# Recognition of a methionine-bearing strand in a BsuPI domain protein

A methionine, with its flexible, nonpolar side chain, sits between an arginine and a phenylalanine on a short strand of the intracellular proteinase inhibitor BsuPI domain-containing protein from Halobacteria. That strand and its surroundings formed the site for a 67-residue minibinder.

Target sequence: MALEGRLDATVSSDAAGSDTVALAFTVRNEGSETETLRFSDACKAEFVVQEEGREVWRYTDGRMFAQMLSAEELDPDEETTYEAAWEEPQSGEFTVVAELQARETTCEARTELTV

Starting binder: HLTLAERIALQLIAEDIGPDASFTAPELIRLIIRKRREGASREVIRFLIRLLRQMIEESLRYRARRQ

Here is the predicted structure of the unmutated complex.
Amino acid sequence: MALEGRLDATVSSDAAGSDTVALAFTVRNEGSETETLRFSDACKAEFVVQEEGREVWRYTDGRMFAQMLSAEELDPDEETTYEAAWEEPQSGEFTVVAELQARETTCEARTELTV
Amino acid sequence: HLTLAERIALQLIAEDIGPDASFTAPELIRLIIRKRREGASREVIRFLIRLLRQMIEESLRYRARRQ
């Protein structure tokens, strides 16, 4: 049984010149059996930005999540996507890491980003 | 166990925040200002301010550890 992760990071600028990095973490069930993803609160995925191995931003910093239990089922070949945004990013070259926050199930993806 | 004021405050948050079931400090500040202007009770406003302080304190602890 294996979940496979993909992380996409896209820099966008609005008309006012404000930059945002859009993060999309897609988790796909590449196994042959249905996977049940169980979550302890509304934070289903964590996102971290690193510069030269040092953490410079984290999605959960400054954010509160509803304390609720939930579950999602992924049949074989089915996928789900979790999104976040890094507002007003600093310039540089970064590694972004996304990690599924399900109980007893892990999935991670990384991507490189130039801002 | 939630008090009546706490239930009302959480309801106000749920009605105002986005579908992600999460919120940030700026979003909470905006909600507090609006609901105070709309006449929400002192106890409801006090609870919202406590949540805001909790969020800020947790962020400061995280940033200190990150250093």
């Amino acid at each position: 049984m294996a979940l496979e992760g993909r992380l996409d990071a896209t820099v966008s600028s609005d008309a006012a010149g404000s930059d945002t990095v859009a993060l999309a973490f897609t988790v796909r069930n590449e196994g042959s059996e249905t996977e049940t993803l169980r979550f302890s609160d509304a934070c289903k995925a964590e996102f971290v930005v690193q510069e030269e191995g040092r953490e410079v931003w984290r999605y959960t910093d400054g954010r509160m999540f509803a304390q609720m239990l939930s579950a999602e089922e992924l049949d074989p070949d089915e996928e789900t996507t979790y999104e976040a945004a890094w507002e007003e990013p600093q310039s540089g070259e970064f590694t972004v890491v996304a990690e599924l926050q399900a109980r007893e199930t892990t999935c991670e993806a990384r991507t490189e980003l130039t801002v | 166990h939630l008090t009546l004021a706490e239930r009302i405050a959480l309801q106000l948050i749920a009605e105002d925040i986005g579908p992600d079931a999460s919120f940030t400090a700026p979003e909470l500040i905006r909600l507090i200002i609006r609901k105070r202007r709309e006449g929400a009770s002192r106890e409801v406003i006090r609870f919202l301010i406590r949540l805001l302080r909790q969020m800020i304190e947790e962020s400061l602890r995280y940033r200190a550890r990150r250093q």

All structures and binding effects described here, however plausible, were computed rather than measured.

In the starting model, a short binder strand lay along the target, with A21 and F23 making backbone hydrogen bonds to target A66 and M64, respectively. The binder's third helix ran from target M64 past D61 to E55 and V56. Each candidate carried swaps in the binder and was compared with the parent sequence, the best design up to that point, which was replaced only when a candidate came out ahead.

## 1. F23I/R63Q

Binder F23 rested against target M64, and binder R63 formed a salt bridge with target D61. Swapping them for isoleucine and glutamine was predicted to be neutral, and neither swap was kept. I23 preserved both the packing and the backbone hydrogen bond to M64. Q63 only grazed D61, while binder S22 gained a hydrogen bond to target R63. An aromatic ring seemed unnecessary at position 23, although opposing effects of the swaps could have cancelled.

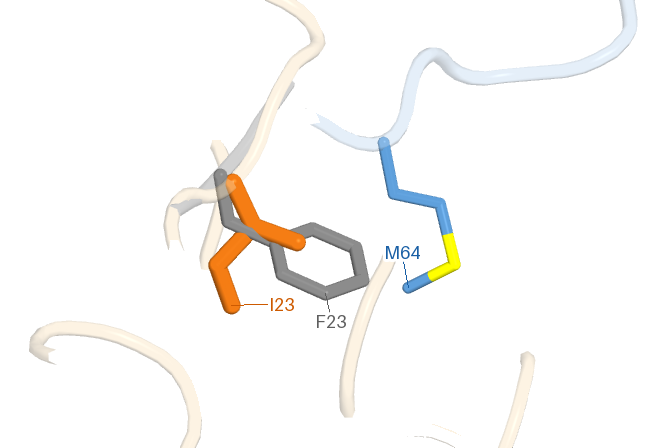
F23I beside target M64, with the old side chain in gray, the new one in orange and the target in blue. Dashes in these pictures mark polar contacts in a single prediction; only those that persist from model to model count as bonds in the text.

## 2. A21S/F23S

Serine replaced both A21 and F23, the strand residues whose backbones paired with target A66 and M64. The combination was predicted to be severely damaging, and the binder could no longer be placed reliably. Serine offers little nonpolar surface to a methionine, which may explain the loss, but the swaps were not tested separately.

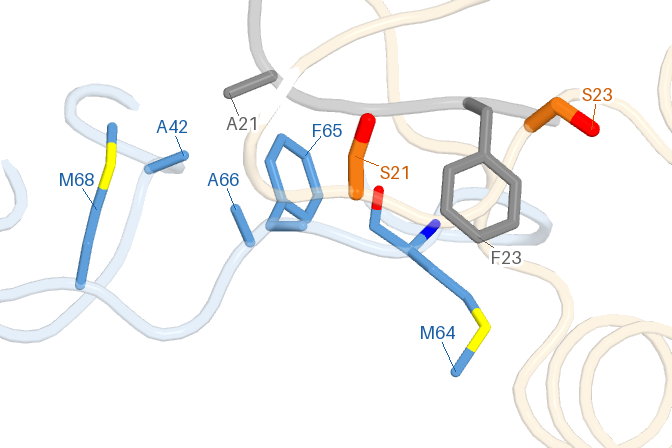
A21S/F23S laid onto the parent's pose, near target A42, M64, F65, A66 and M68.

## 3. A25I

A25, in the binder's second helix, made only glancing contact with target G62. With isoleucine there, the candidate came out far ahead in the prediction and became the parent sequence.

I25 packed against G62 and formed a backbone hydrogen bond with it, and binder L51 settled onto target M64. Glycine has no side chain, so a larger neighbor can lie directly against its backbone. Alanine has the same main-chain groups as isoleucine, so the new bond probably reflected better seating of the whole segment, which extended the pairing between the chains.

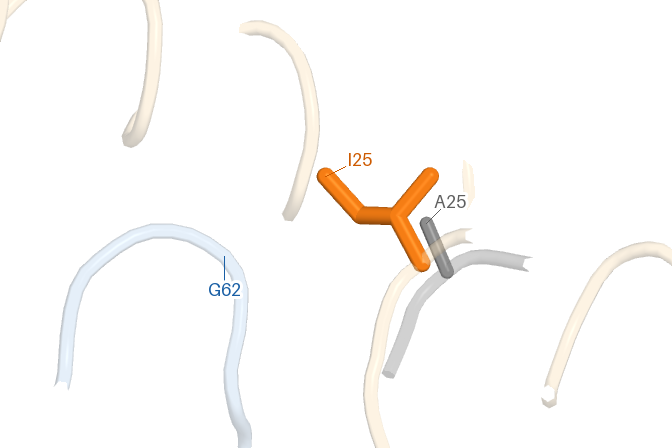
A25I beside target G62.

## 4. S22E/M55L

Binder S22, which touched target R63 and F65, became glutamate, while binder M55, which lay against target R63 and M64, became leucine. This pair was predicted to be strongly deleterious, and no dependable model of the complex emerged. Glutamate might appear a natural partner for arginine, but it could have been too large for the space. Alternatively, branched leucine may have fitted poorly where flexible methionine had lain.

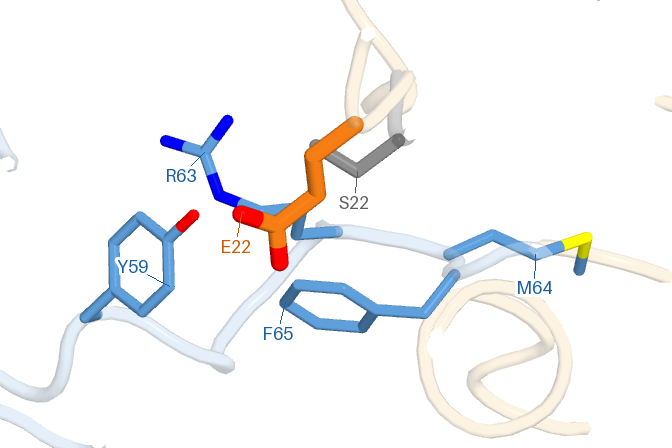
S22E superimposed on the parent's pose, with target Y59, R63, M64 and F65.

## 5. T24E/I25N

This candidate put glutamate at T24, which leaned on target R63, and asparagine at I25, which covered target G62. It came out far behind in the prediction, with its position on the target uncertain. Losing the nonpolar contact at position 25 was a plausible cause, though the added charge at position 24 may also have contributed.

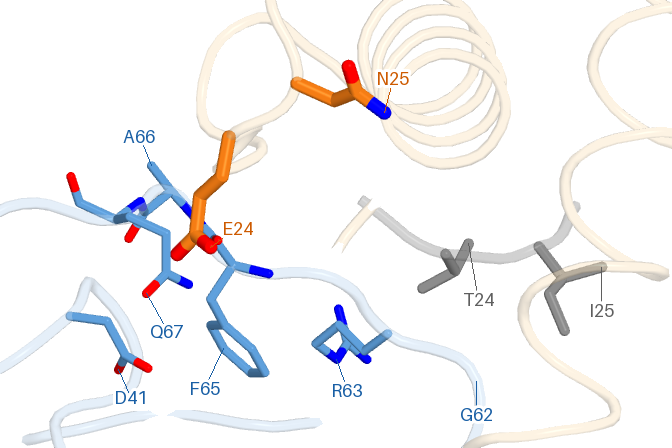
T24E/I25N laid onto the parent's pose, with target residues including G62, R63 and F65.

## 6. A21L

Binder A21 engaged target A66 through a backbone hydrogen bond. Enlarging it to leucine was predicted to be deleterious. L21 kept that bond and added packing against target A42 and M68, so the contacts did not explain the decline. The extra bulk may have strained the fit of the strand, since touching more of a target need not mean fitting it better.

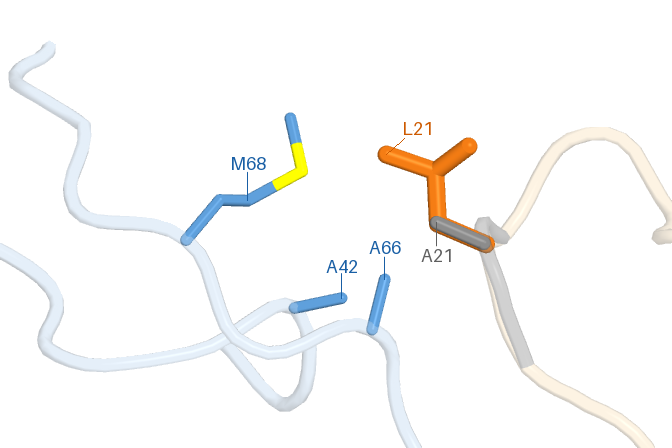
A21L among target A42, A66 and M68.

## 7. Y62E

On the binder's third helix, Y62 hydrogen-bonded to target E55 and lay across E55, R58 and D61. A swap to glutamate was predicted to be highly damaging. E62 made no lasting contact with the target. Binder R66 gained a salt bridge to E55 but lost its packing and hydrogen bond with target V56. The likely penalty was twofold: a broad ring was removed, and a negative charge was placed near acidic target side chains.

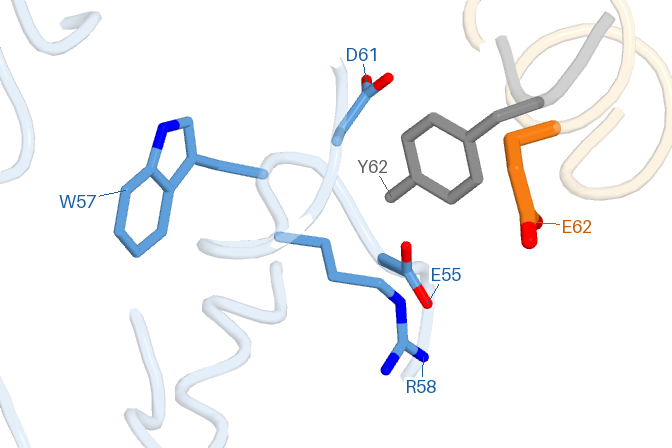
Y62E with target E55, W57, R58 and D61.

## 8. D20V/Y62V

Valine replaced both D20, a loop residue that brushed target A42 and Y59, and Y62, which spanned target E55, R58 and D61. The prediction put this candidate far behind the parent sequence and gave it no trustworthy placement. Valine has neither the reach nor the hydroxyl of tyrosine, which probably mattered, but the share due to D20V remained unknown.

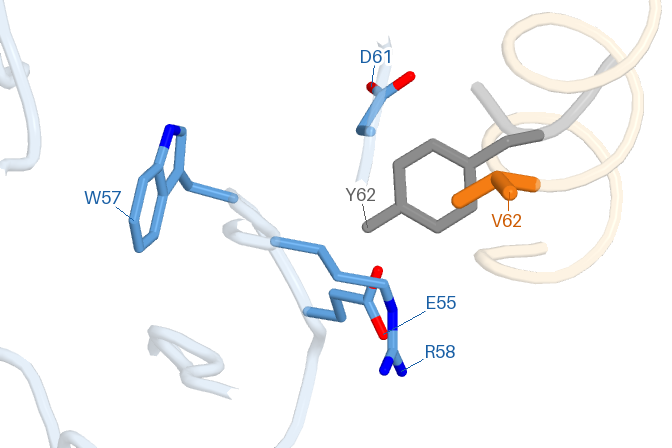
Y62V with target E55, W57, R58 and D61.

## 9. A21G/Y62R

Here A21, paired with target A66, was trimmed to glycine, and Y62, hydrogen-bonded to target E55, became arginine. Together the swaps were predicted to be deleterious. R62 still lay against target R58 and D61 but no longer engaged E55. G21 kept its backbone bond, binder I13 and I17 gained packing on target M64 and A66, respectively, and binder D20 formed a salt bridge with target R63. The loss of tyrosine may have outweighed these gains around the strand.

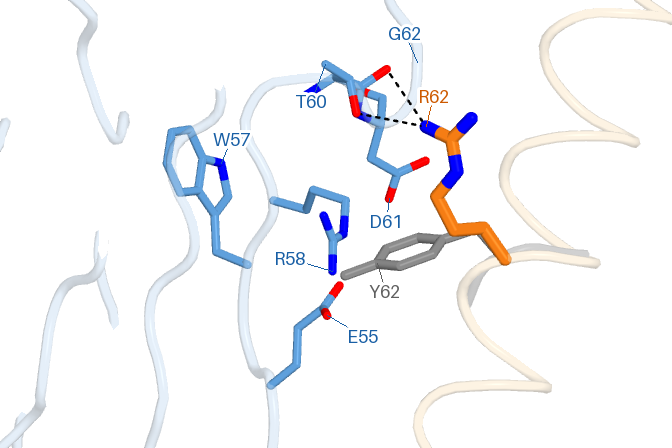
Y62R with target residues including E55, R58 and D61.

## 10. S22T/L51F

Both S22, against target R63 and F65, and L51, against target M64, were enlarged, to threonine and phenylalanine. The result was predicted to be very damaging, leaving the binding geometry unresolved. Crowding around the target strand was a reasonable inference, though either swap could have caused it.

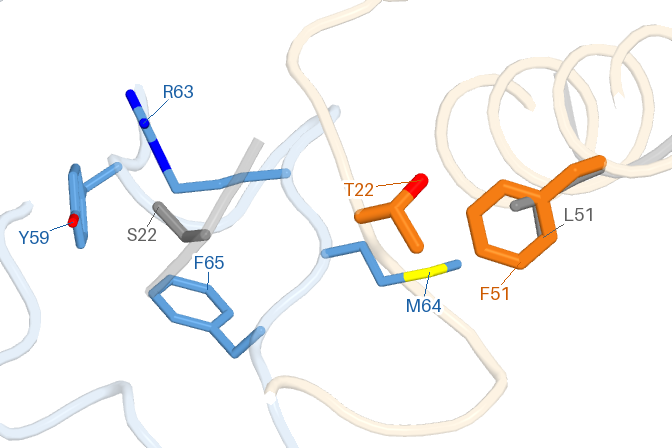
S22T/L51F overlaid on the parent's pose, with target Y59, R63, M64 and F65.

## 11. I25S/R63Y

Serine took the place of I25, which packed against target G62, and tyrosine that of binder R63, the charged partner of target D61. In the prediction this candidate fell far behind, without a well-defined complex. Serine lacks isoleucine's nonpolar bulk and tyrosine lacks arginine's charge, so separate parts of the interface may have weakened at once.

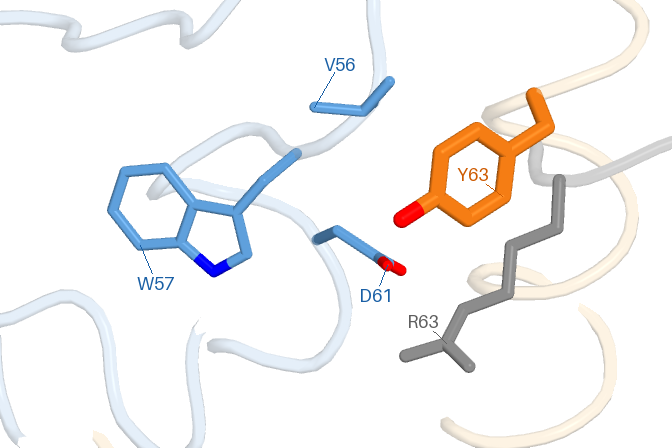
Binder R63Y laid onto the parent's pose, near target V56, W57 and D61.

## 12. A21G/F23I

Two swaps previously tried with other partners were combined at A21 and F23, which paired with target A66 and M64. They were predicted to be advantageous, and both joined A25I in the parent sequence.

The backbone bonds persisted, and I23 packed against M64. Binder D20 gained a salt bridge to target R63, while binder L51 lost its contact with M64. The same bridge had appeared in candidate 9, suggesting that glycine let the adjoining loop adjust. Isoleucine also favors strand conformations, however, and neither swap could be credited alone.

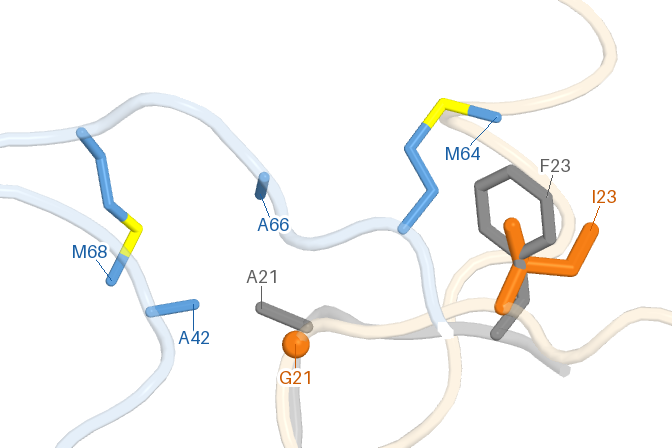
A21G/F23I with target A42, M64, A66 and M68.

## 13. I25V/R66V

Valine was substituted for I25, on target G62, and for R66, which packed against target V56 and hydrogen-bonded to its backbone. The candidate came out behind in the prediction. V25 retained the packing and backbone bond with G62, whereas V66 touched only target E55. The lost hold on V56 was the more visible explanation, though a smaller side chain at position 25 might also have carried a cost.

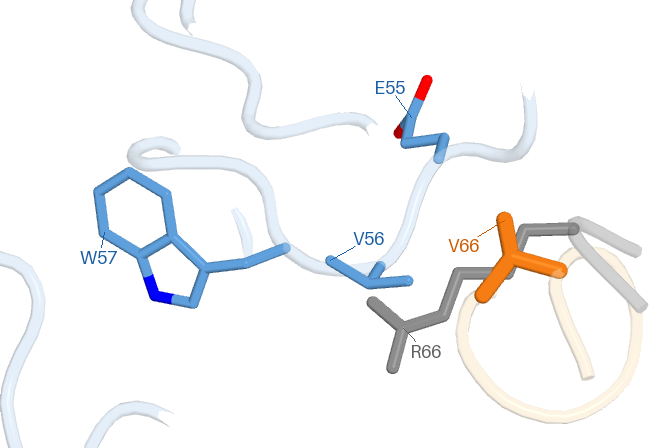
R66V near target E55, V56 and W57.

## 14. I23R

Binder I23 met target M64 through both side-chain packing and a backbone hydrogen bond. Arginine in its place was predicted to be damaging. The hydrogen bond survived, but the packing disappeared. This single swap suggested that backbone pairing was only part of the position's contribution, and that M64 was better matched by a nonpolar neighbor such as isoleucine or phenylalanine.

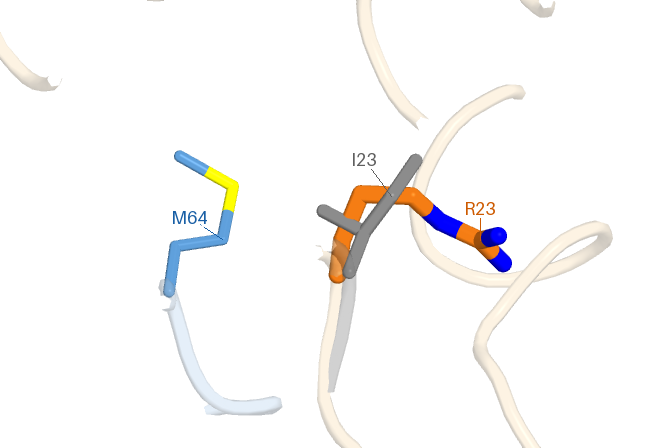
I23R beside target M64.

## 15. I17M/R46E

The binder's loop residue I17, in faint contact with target M64 and A66, became methionine, and R46, a helix residue with no stable target contact, became glutamate. The pair was predicted to be beneficial and was carried into the parent sequence.

M17 packed against target F65 and A66, perhaps because its longer, unbranched chain reached a surface that isoleucine could not. E46 still had no persistent partner on the target, but reversing its charge could have influenced the helix or the overall electrostatics, so the gain belonged to the pair.

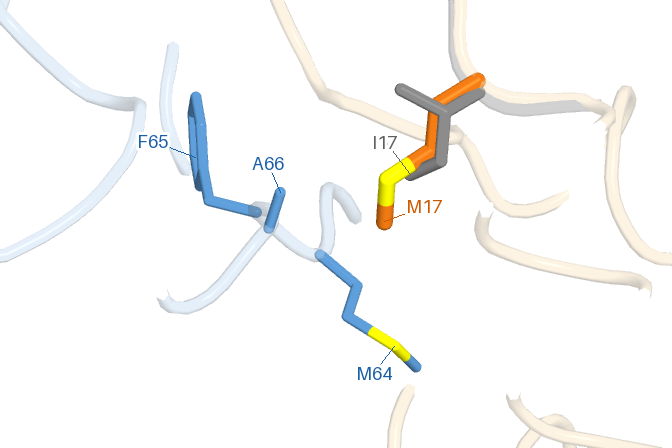
I17M with target M64, F65 and A66.

## 16. R66W

Binder R66 lay along target E55 and V56 and donated a hydrogen bond to the V56 backbone. The tryptophan candidate finished behind the parent sequence in the prediction. W66 packed against target E55, V56 and W57 and hydrogen-bonded to E55, and binder Y62 added a hydrogen bond to target R58. As with valine at this position, the positive charge and the bond to the V56 backbone were gone, and the added contacts apparently did not compensate.

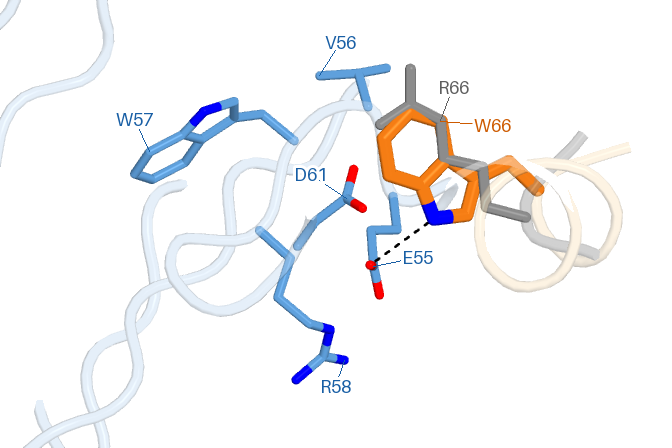
R66W with target E55, V56, W57, R58 and D61.

## 17. Y62A

Cutting Y62 back to alanine removed the ring that covered target E55, R58 and D61. This swap was predicted to be deleterious. A62 scarcely reached D61, and binder R66 left target V56 for salt bridges with E55 and D61. Tyrosine therefore seemed both to supply contacts and to help keep R66 in place. The decline was milder than with Y62E, consistent with an extra penalty for negative charge, although the parent sequences differed.

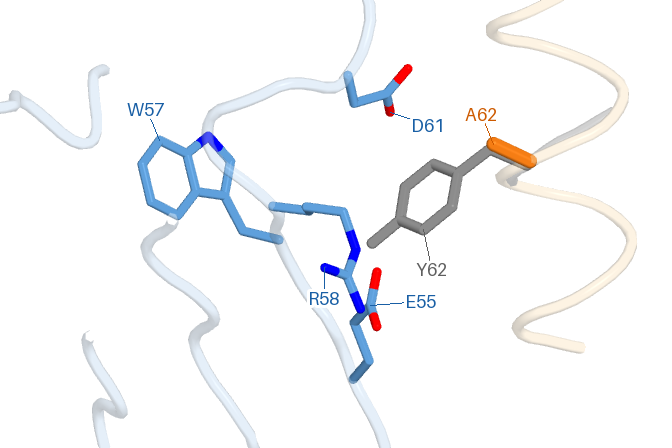
Y62A with target E55, W57, R58 and D61.

## 18. I13M/T24Y

I13, on the binder's first helix and just within reach of target M64, became methionine, while T24, against target R63, became tyrosine. These swaps were predicted to be strongly deleterious, and the binder had no reliable orientation on the target. A large ring may have crowded the paired strands, but an effect of I13M on the binder's own packing could not be excluded.

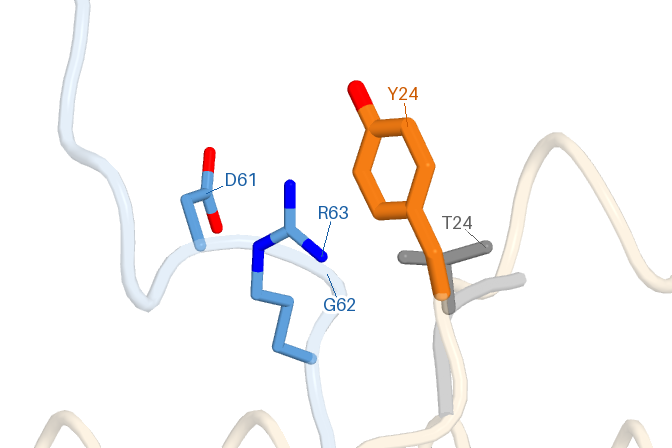
T24Y superimposed on the parent's pose, near target D61, G62 and R63.

## What the target favored

Candidate 15 was the best design overall. It carried I17M/A21G/F23I/A25I/R46E and came out far ahead of the starting binder in the prediction, with a confidently modelled interface.

Final binder: HLTLAERIALQLIAEDMGPDGSITIPELIRLIIRKRREGASREVIEFLIRLLRQMIEESLRYRARRQ

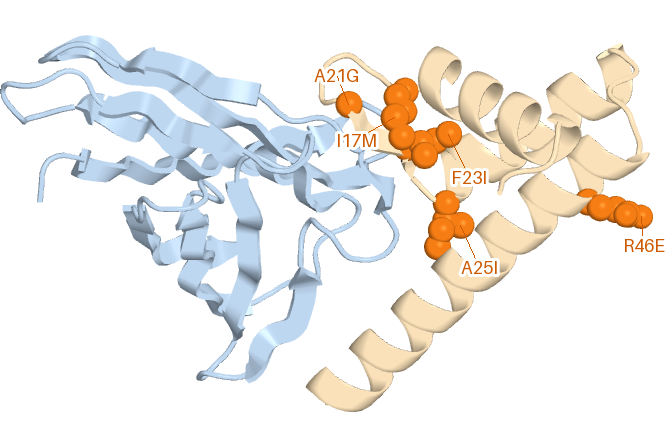
The final complex, with the target in pale blue, the binder in pale orange and side chains that differ from the start as orange spheres.

The predictions favored backbone pairing from binder positions 21, 23 and 25 to target A66, M64 and G62. The preferred side chains were minimal at 21, nonpolar at 23, and isoleucine at 25, the one swap that gave a large predicted gain alone. Around this segment, binder M17 covered target F65 and A66, and binder D20 formed a salt bridge with target R63. Binder S22, T24 and M55 packed around the same arginine and seemed best retained, although they were changed only in double swaps.

Along the third helix, the models favored tyrosine at 62 across target E55, R58 and D61, and arginine at 66 reaching the backbone of target V56, with binder S59 and R63 holding target D61. They disfavored leucine's bulk at 21, polar residues at 23 or 25, and every replacement tried at 62 or 66, especially an acidic side chain at 62.